# Editing a minibinder against a DUF4325 protein

The target is a DUF4325 domain-containing protein from Capnocytophaga.

Target sequence: METLGTPIRKREVYDYMSETTNEIHLLLKDILQHDKAITYEDGEKVYVLISQALTKEKKVILDFQGITIVIPAFLHASVGELYKDFDGDFLNNHLILKNIEGTNKVLLDMVIKYTKQYIADPEAFERAIKSTF

Starting binder sequence: MTKEEFIRIVVKILKRSDMSKEEKRVILYFFALNYNKKVGELIDRLMSGDKPLTPERIEEIVDEVIKALDQ

Predicted starting complex, target first:
């Protein structure tokens, strides 16, 4: 019961061999056409590009090269919101953040942490803040 | 949550000595999402520069928040 059809010919070989070429490199400066990662709205545009590639199971490199300002609203919309639609383990393996360091990396890590908490229960998040402060 | 309670908690977070500026920025952004998303974005933008969070700077930020909430 062998399948000698078209799937085992070129396309099957390409699929088997294409794992390392299944990456997309998103340079933020080129996507934004400027060097400031500020607005939620710009974050949404970036989110769409990332999520489209991730849905095709590609690895995504999101590259901050040349970005001079990074705002939590942008990070929330572009990266944080992915946790609504994709599993965290999947994101850890398929989304690579490049050229984000220092203060901006600290902001990103905290945005991811609080986005997950906020997604799980926004009212509990609010209560926790109110009880702590 | 009332406006007065929101402002009180914002002031308390801004004045914390045991939190980094970065943590204050992110916590305030998310805290404000349920109350007034645009005010949360305003607070974060005001904090995004190199200015330290001196008592004078905190007063400026709070004044801007009050102004934005009164619109």
């Amino acid at each position: 019961m062998e399948t000698l059809g078209t799937p085992i010919r070129k396309r099957e070989v390409y699929d088997y061999m294409s794992e390392t070429t299944n990456e997309i490199h998103l340079l933020l400066k080129d996507i934004l056409q400027h060097d400031k990662a500020i607005t939620y709205e710009d974050g949404e545009k970036v989110y769409v590009l990332i999520s489209q590639a991730l849905t095709k199971e590609k690895k995504v490199i999101l590259d901050f090269q040349g970005i001079t300002i990074v705002i939590p609203a942008f990070l929330h919309a572009s990266v944080g919101e992915l946790y609504k639609d994709f599993d965290g383990d999947f994101l850890n393996n398929h989304l690579i953040l490049k050229n984000i360091e220092g203060t901006n990396k600290v902001l990103l890590d905290m945005v991811i942490k609080y986005t997950k908490q906020y997604i799980a229960d926004p009212e509990a998040f609010e209560r926790a803040i109110k009880s702590t402060f | 949550m009332t406006k007065e309670e929101f402002i009180r908690i914002v002031v308390k977070i801004l004045k914390r000595s045991d939190m980094s500026k970065e943590e204050k920025r992110v916590i305030l952004y998310f805290f404000a999402l349920n109350y007034n998303k645009k005010v949360g974005e305003l607070i974060d933008r005001l904090m995004s520069g190199d200015k330290p969070l001196t008592p004078e700077r905190i007063e400026e930020i709070v004044d801007e928040v009050i102004k934005a909430l009164d619109q």

All structures and binding outcomes here are computed predictions, and none comes from an experiment.

## Helix 2 and the adjoining part of helix 3

The first step edits the binder with K15E, E22A and I27P. Lys15 has no lasting contact, Glu22 lies against target Thr103, Val106 and Leu107, and Ile27 meets target Tyr114. Is weaker binding predicted than for the reference, the best design so far?

Yes, far weaker binding is predicted, so the starting design remains the reference. Glu15 contacts nothing steadily, Ala22 only grazes the target, and Pro27 meets target Tyr114 and Phe133. Proline may distort helix 2, though this step cannot separate the edits.

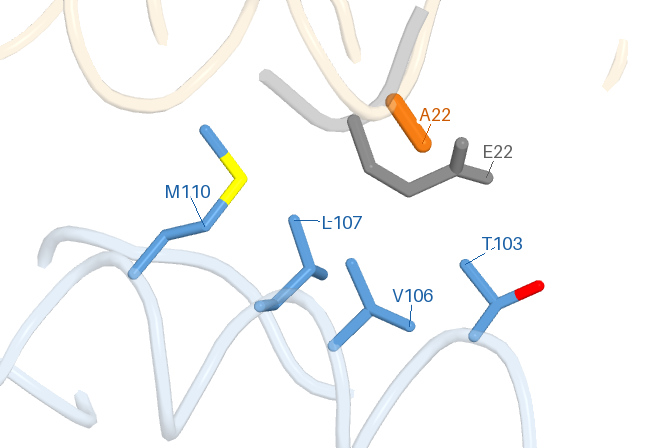
E22A is shown near target Thr103, Val106, Leu107 and Met110, with the old side chain gray, the new one orange and target residues blue. These views use one predicted model apiece and draw its polar contacts as dashes; the text goes by what most predictions agree on, which may be fewer bonds.

Binder Glu41, in helix 3, brushes target Tyr40 and Ala73. Does E41Q make a better predicted binder?

No, it comes out about the same and is not kept. Gln41 makes equally faint contact, suggesting that the charge matters little here.

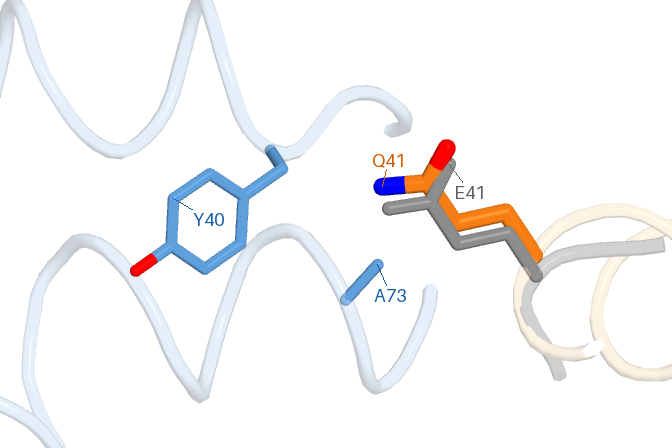
E41Q is shown with target Tyr40 and Ala73.

Binder Leu33, in helix 2, rests against target Tyr118. After L33Y, is the binder predicted to attach better?

No, less well, and the edit is dropped. Tyr33 touches target His76 and Tyr40, hydrogen-bonding to the latter, but neither it nor binder Phe30 now reaches Tyr118. In these surroundings, the larger ring may cost more packing than it adds.

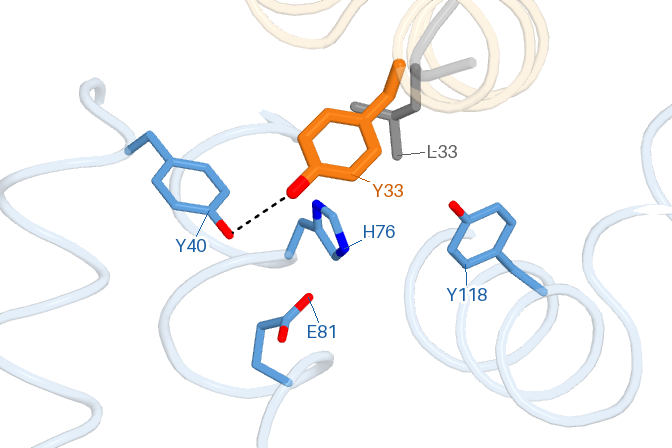
L33Y is shown with target Tyr40, His76, Glu81 and Tyr118.

Binder Phe30 nestles among target His76, Val111, Tyr114, Thr115, Tyr118 and Phe125. Do F30G, L33Q and E41W, which also replace Leu33 beside target Tyr118 and the lightly engaged Glu41, damage the modelled interface?

Yes, predicted binding suffers greatly, and all are discarded. No reliable bound arrangement emerges. Emptying the largely aromatic pocket is a plausible cause, but the other edits could contribute.

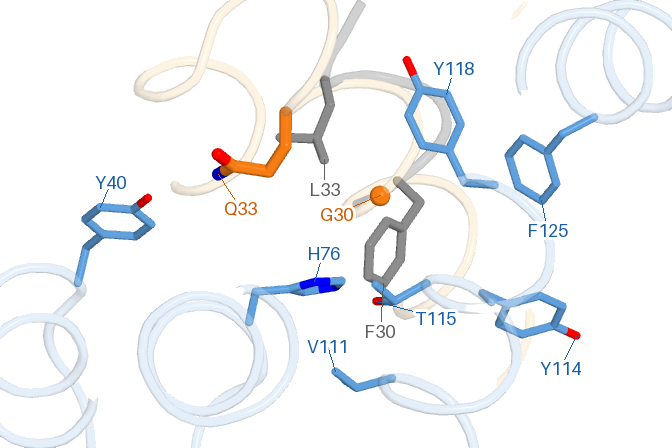
F30G and L33Q are shown with target Tyr40, His76, Val111, Tyr114, Thr115, Tyr118 and Phe125.

What is the expected outcome of F30V, in that same pocket, together with D44N, where binder Asp44 in helix 3 touches target Pro72?

Binding is predicted to be severely impaired, so the reference stands. The binder's placement is again uncertain. Valine is hydrophobic but may be too short for the pocket, and D44N may add to the loss.

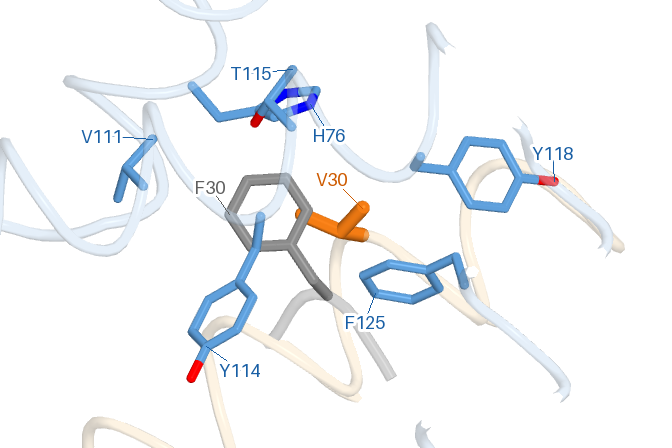
F30V is shown with target His76, Val111, Tyr114, Thr115, Tyr118 and Phe125.

Binder Lys37, in helix 3, leans on target Tyr40. Might the K37L variant be expected to bind more poorly?

No, similar binding is expected, and the edit is not adopted. Leu37 has no lasting contact, while binder Leu33 gains target His76. The lysine's contact appears dispensable in this design.

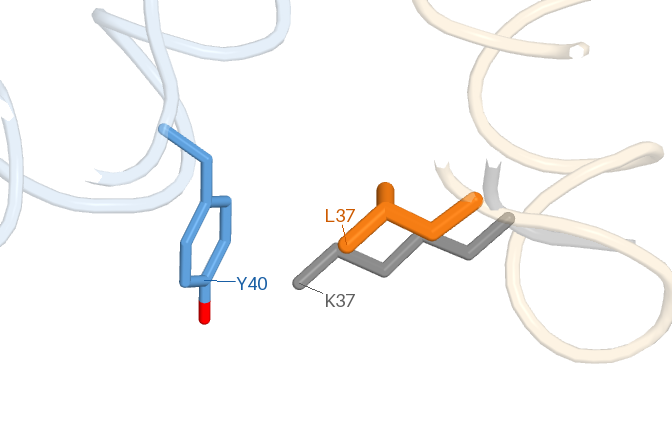
K37L is shown with target Tyr40.

Is weaker binding predicted for F30D, L33I and K37P, which replace the binder's pocket ring and its contacts from Leu33 and Lys37 to target Tyr118 and Tyr40?

Yes, much weaker binding is predicted, and none is kept. The complex cannot be modelled with confidence. Burying a charge among nonpolar groups is costly and proline can disrupt a helix, so several causes are possible.

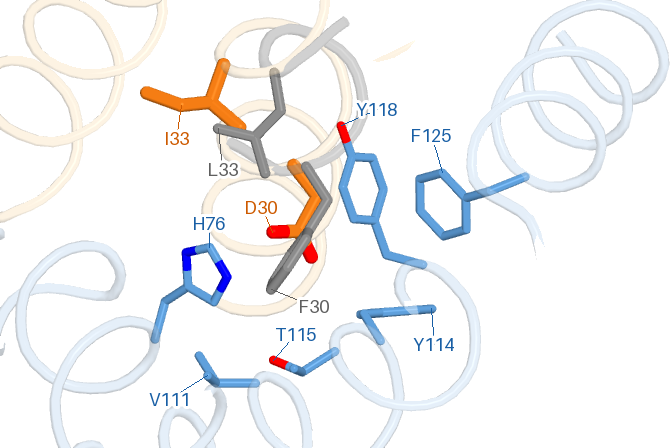
F30D and L33I, with the variant overlaid on the earlier design's pose, are shown with target His76, Val111, Tyr114, Thr115, Tyr118 and Phe125.

Does I27P alone, where binder Ile27 meets target Tyr114, make a better predicted binder?

No, a worse one, and it is dropped. Pro27 touches target Tyr114 and Phe133, but binder Glu22 loses target Val106 and Leu107. Proline lacks a backbone hydrogen-bond donor and probably disturbs helix 2. The decline is smaller than in the first step, suggesting that K15E, E22A or both add harm there.

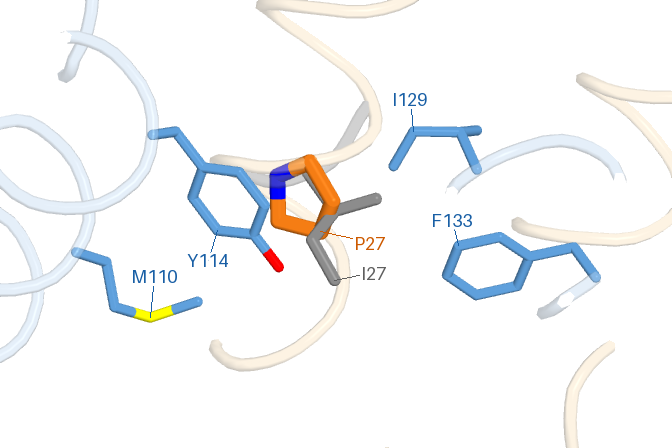
I27P is shown with target Met110, Tyr114, Ile129 and Phe133.

## The flanks, near target Tyr40, Ile71 and Lys130

Binder Ser48, in the loop after helix 3, grazes target Ile71. After S48A, is the binder predicted to attach better?

Yes, it is, and this variant becomes the reference. Ala48 still only grazes Ile71, and binder Asn34 loses hydrogen bonds to target Glu126 and the Pro122 backbone. The contacts do not explain the gain.

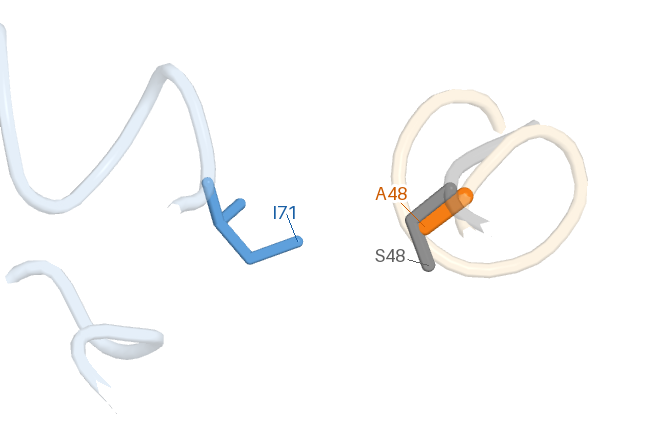
S48A is shown with target Ile71.

Binder Ile9, in helix 1, sits against target Lys130. Does I9L damage the modelled interface?

Yes, predicted binding suffers, so Ile9 stays. Leu9 only skims target Lys130 and Phe133, and binder Lys12 loses its hydrogen bond to the Phe133 backbone. The two side chains are the same size, so branching probably matters to the fit.

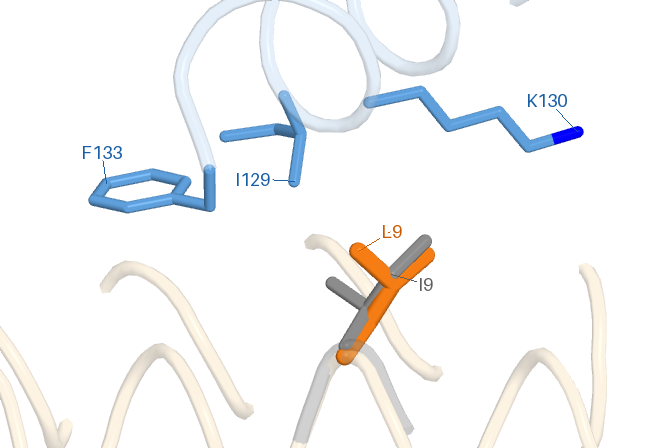
I9L is shown with target Ile129, Lys130 and Phe133.

In helix 3, binder Gly40 has no lasting contact and Glu41 brushes target Tyr40 and Ala73. What is the expected outcome of G40A with E41Q?

Binding is predicted to improve, and both edits join the reference. Ala40 has no steady contact and Gln41 just brushes Tyr40, while binder Asn34 regains its hydrogen bond to target Glu126. Alanine may steady the helix better than glycine. E41Q alone makes little difference in the starting design, which hints at G40A without isolating it.

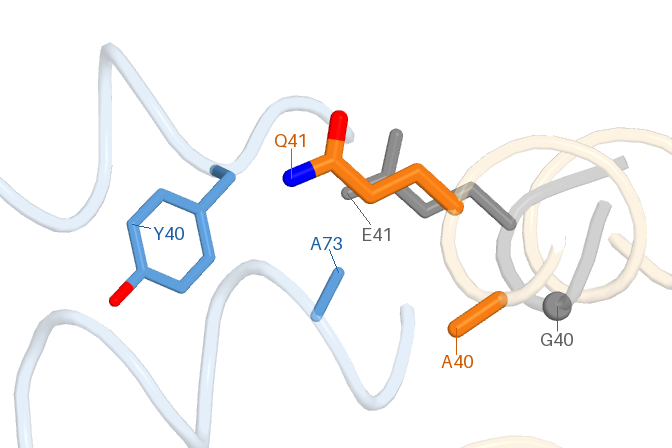
E41Q and G40A are shown with target Tyr40 and Ala73.

In helix 2, binder Arg25 touches target Pro72, and Leu33 touches target Tyr118. Binder Tyr29 lies against target Pro72, Ala73 and His76, hydrogen-bonding to the last. Might the variant with R25M, Y29H and L33Y be expected to bind more poorly?

No, it is expected to bind better, and all three enter the reference. Met25 spans target Pro72 and Leu107, His29 keeps the old contacts and adds target Tyr40, and Tyr33 meets Tyr40, His76 and Tyr118. Binder Lys37 and Gln41 also gain hydrogen bonds to Tyr40. Since L33Y alone hurts the starting design, its setting seems to matter. The smaller His29 may make room for it, though no single edit can be credited.

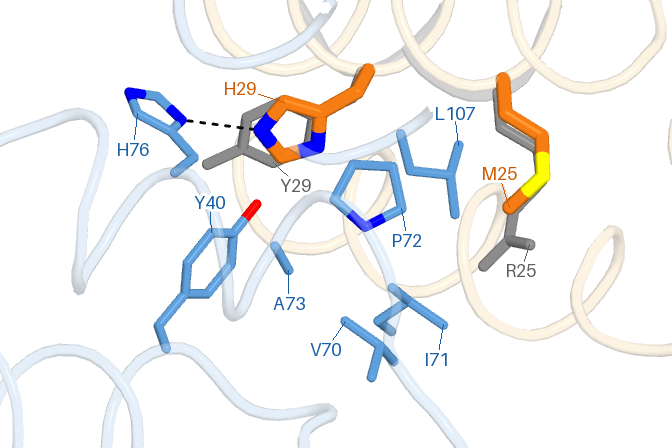
Y29H and R25M are shown with target Tyr40, Val70, Ile71, Pro72, Ala73, His76 and Leu107.

Binder Asp44 now rests against target Ile71 and Pro72 and hydrogen-bonds to the Ala73 backbone. Is weaker binding expected with D44N?

Yes, weaker binding is predicted, so Asp44 stays. Asn44 keeps the packing but loses the hydrogen bond. Ala73 lies near the start of a target helix, where exposed backbone NH groups probably prefer a carboxylate to a neutral amide.

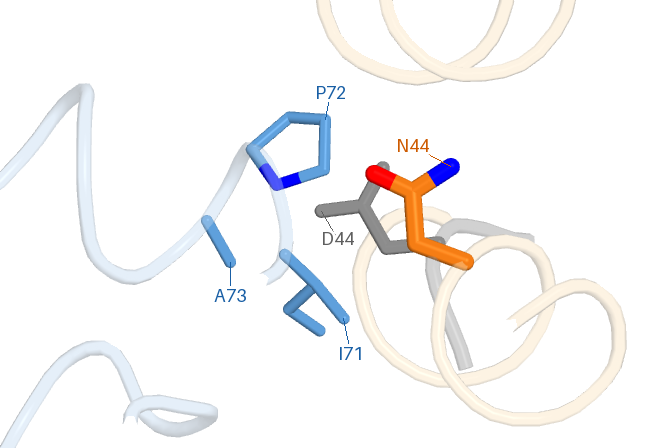
D44N is shown with target Ile71, Pro72 and Ala73.

## Helices 1 and 2 along the target's C-terminal region

Binder Ile13 touches target Phe133, Phe30 occupies the aromatic pocket, and Asn34 hydrogen-bonds to target Tyr118 and Glu126. Do I13L, F30I and N34G make a better predicted binder?

No, a far worse one, and all are discarded. Leu13 shifts to target Ile129, Ile30 misses target His76 and Val111, and Gly34 makes neither hydrogen bond. A poorly filled pocket and lost polar contacts could both contribute.

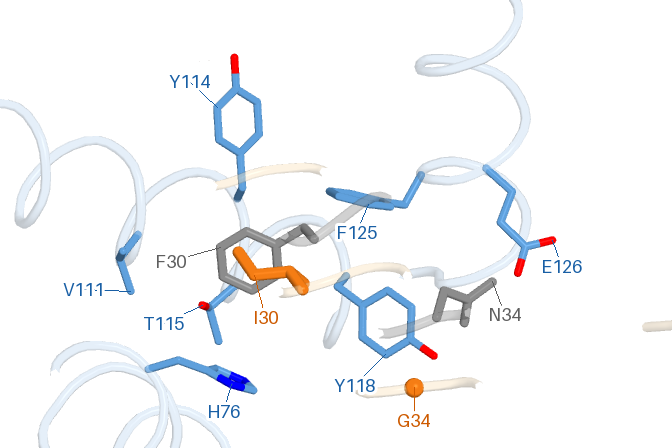
F30I and N34G are shown with target His76, Val111, Tyr114, Thr115, Tyr118, Phe125 and Glu126.

Binder Ile27 meets target Tyr114, and Phe31 meets target Ile129. After I27R and F31L, is the binder predicted to attach better?

No, about as before, so the reference is unchanged. Arg27 keeps Tyr114 and hydrogen-bonds to the backbone of target Ala128, Ile129 and Ser131, while Leu31 touches target Lys130. Binder Lys12, Ile13 and Met19 lose contacts with target Phe133, which may cancel the gains.

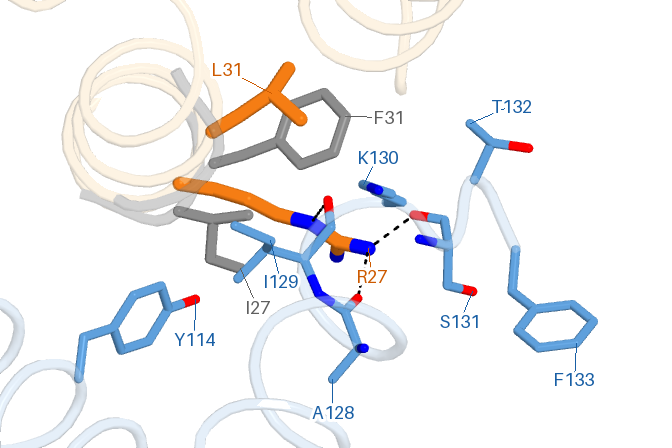
I27R and F31L are shown with target Tyr114, Ala128, Ile129, Lys130, Ser131, Thr132 and Phe133.

Binder Glu5 forms a salt bridge with target Lys130, and Tyr33 lies against target Tyr40, His76 and Tyr118. Do E5D and Y33N damage the modelled interface?

Yes, predicted binding suffers badly, and neither is kept. Asp5 loses the salt bridge, Asn33 only grazes His76, and binder Lys37 and Gln41 lose their hydrogen bonds to Tyr40. Both replacements may be too short, though their shares of the loss are unknown.

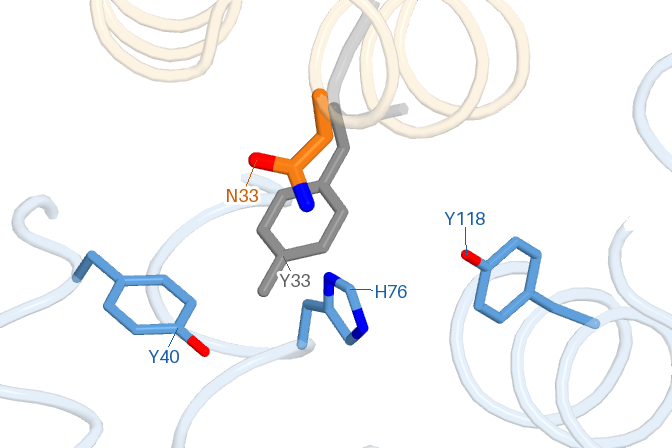
Y33N is shown with target Tyr40, His76 and Tyr118.

Binder Glu22 lies along target Thr103, Val106 and Leu107, Phe30 fills its pocket, and Tyr33 spans target Tyr40, His76 and Tyr118. What is the expected outcome of E22K, F30L and Y33K?

Binding is predicted to be greatly impaired, so the reference stands. Lys22 moves to target Met110, and Leu30 misses target Val111 and Tyr118. Lys33 forms a salt bridge with target Glu81 but sits near the like charge of target Lys84. The new ion pair apparently cannot offset the combined loss of packing.

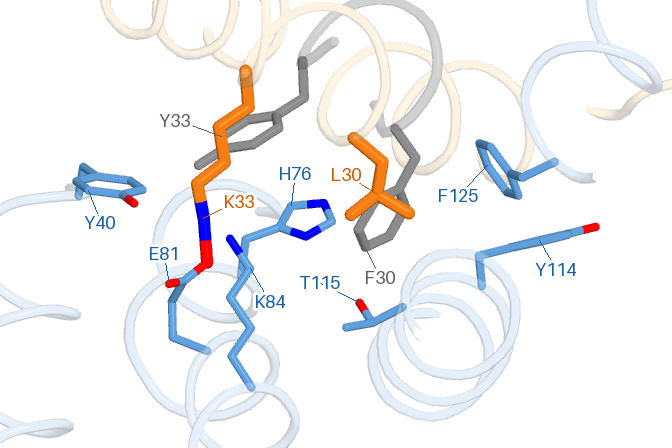
F30L and Y33K are shown with target Tyr40, His76, Glu81, Lys84, Tyr114, Thr115 and Phe125.

Binder Lys37 now touches target Tyr40, makes a backbone hydrogen bond with it and forms a salt bridge with target Glu44. Might K37R, paired with E22P beside target Thr103, Val106 and Leu107, be expected to weaken binding?

No, similar binding is expected, and the pair is not adopted. Arg37 reproduces the lysine's contacts, while Pro22 keeps only Val106. Position 22 is near the start of helix 2, where proline is usually easier to accommodate than farther in.

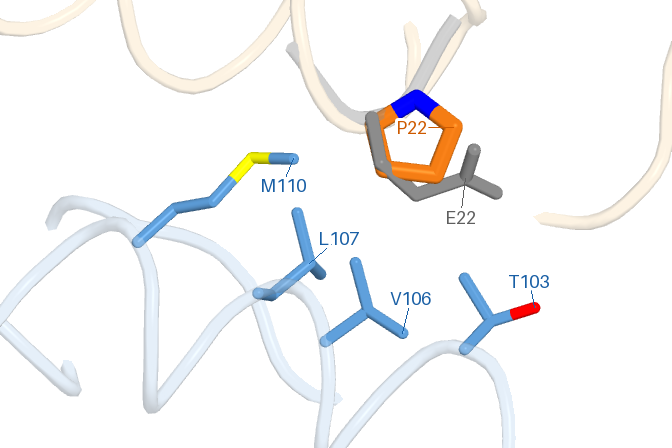
E22P is shown with target Thr103, Val106, Leu107 and Met110.

## The interface as a whole

The best design carries R25M, Y29H, L33Y, G40A, E41Q and S48A. It is predicted to bind far better than the starting design, with a confidently modelled interface.

Final binder sequence: MTKEEFIRIVVKILKRSDMSKEEKMVILHFFAYNYNKKVAQLIDRLMAGDKPLTPERIEEIVDEVIKALDQ

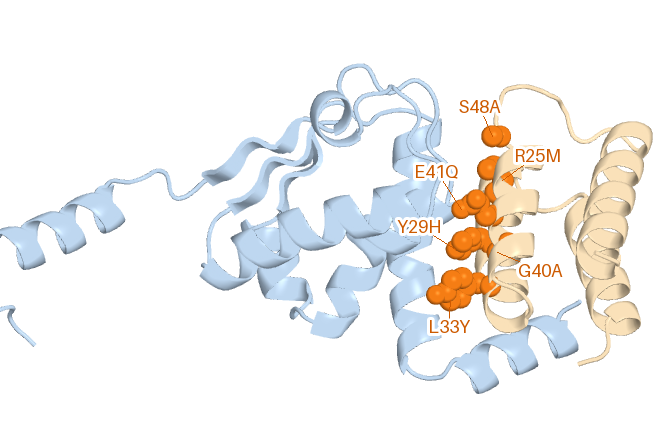
The whole final complex is shown with the target pale blue, the binder pale orange and side chains that differ from the start as orange spheres.

The predictions favor a binder built around an intact helix 2, with phenylalanine at position 30 among target His76, Val111, Tyr114, Thr115, Tyr118 and Phe125. Every variant replacing it fares far worse, although each also carries other edits. Nearby, they favor hydrophobic Met25 and the rings of His29 and Tyr33 as a set, covering target Tyr40, Pro72, His76 and Leu107. Binder Asn34 supplies hydrogen bonds to target Tyr118 and Glu126.

On the flanks, the predictions favor a carboxylate at binder position 44 for the target's Ala73 backbone, isoleucine at 9 and, less certainly, the long acidic side chain of Glu5 for target Lys130. They also favor alanine at binder position 48 and Ala40 paired with Gln41. Binder positions 22, 31 and 37 appear more tolerant, and 27 accepts arginine alongside Leu31.

The changes to avoid, by these predictions, are proline in the body of helix 2, a smaller or charged residue at 30, and a polar, nonaromatic replacement for Tyr33.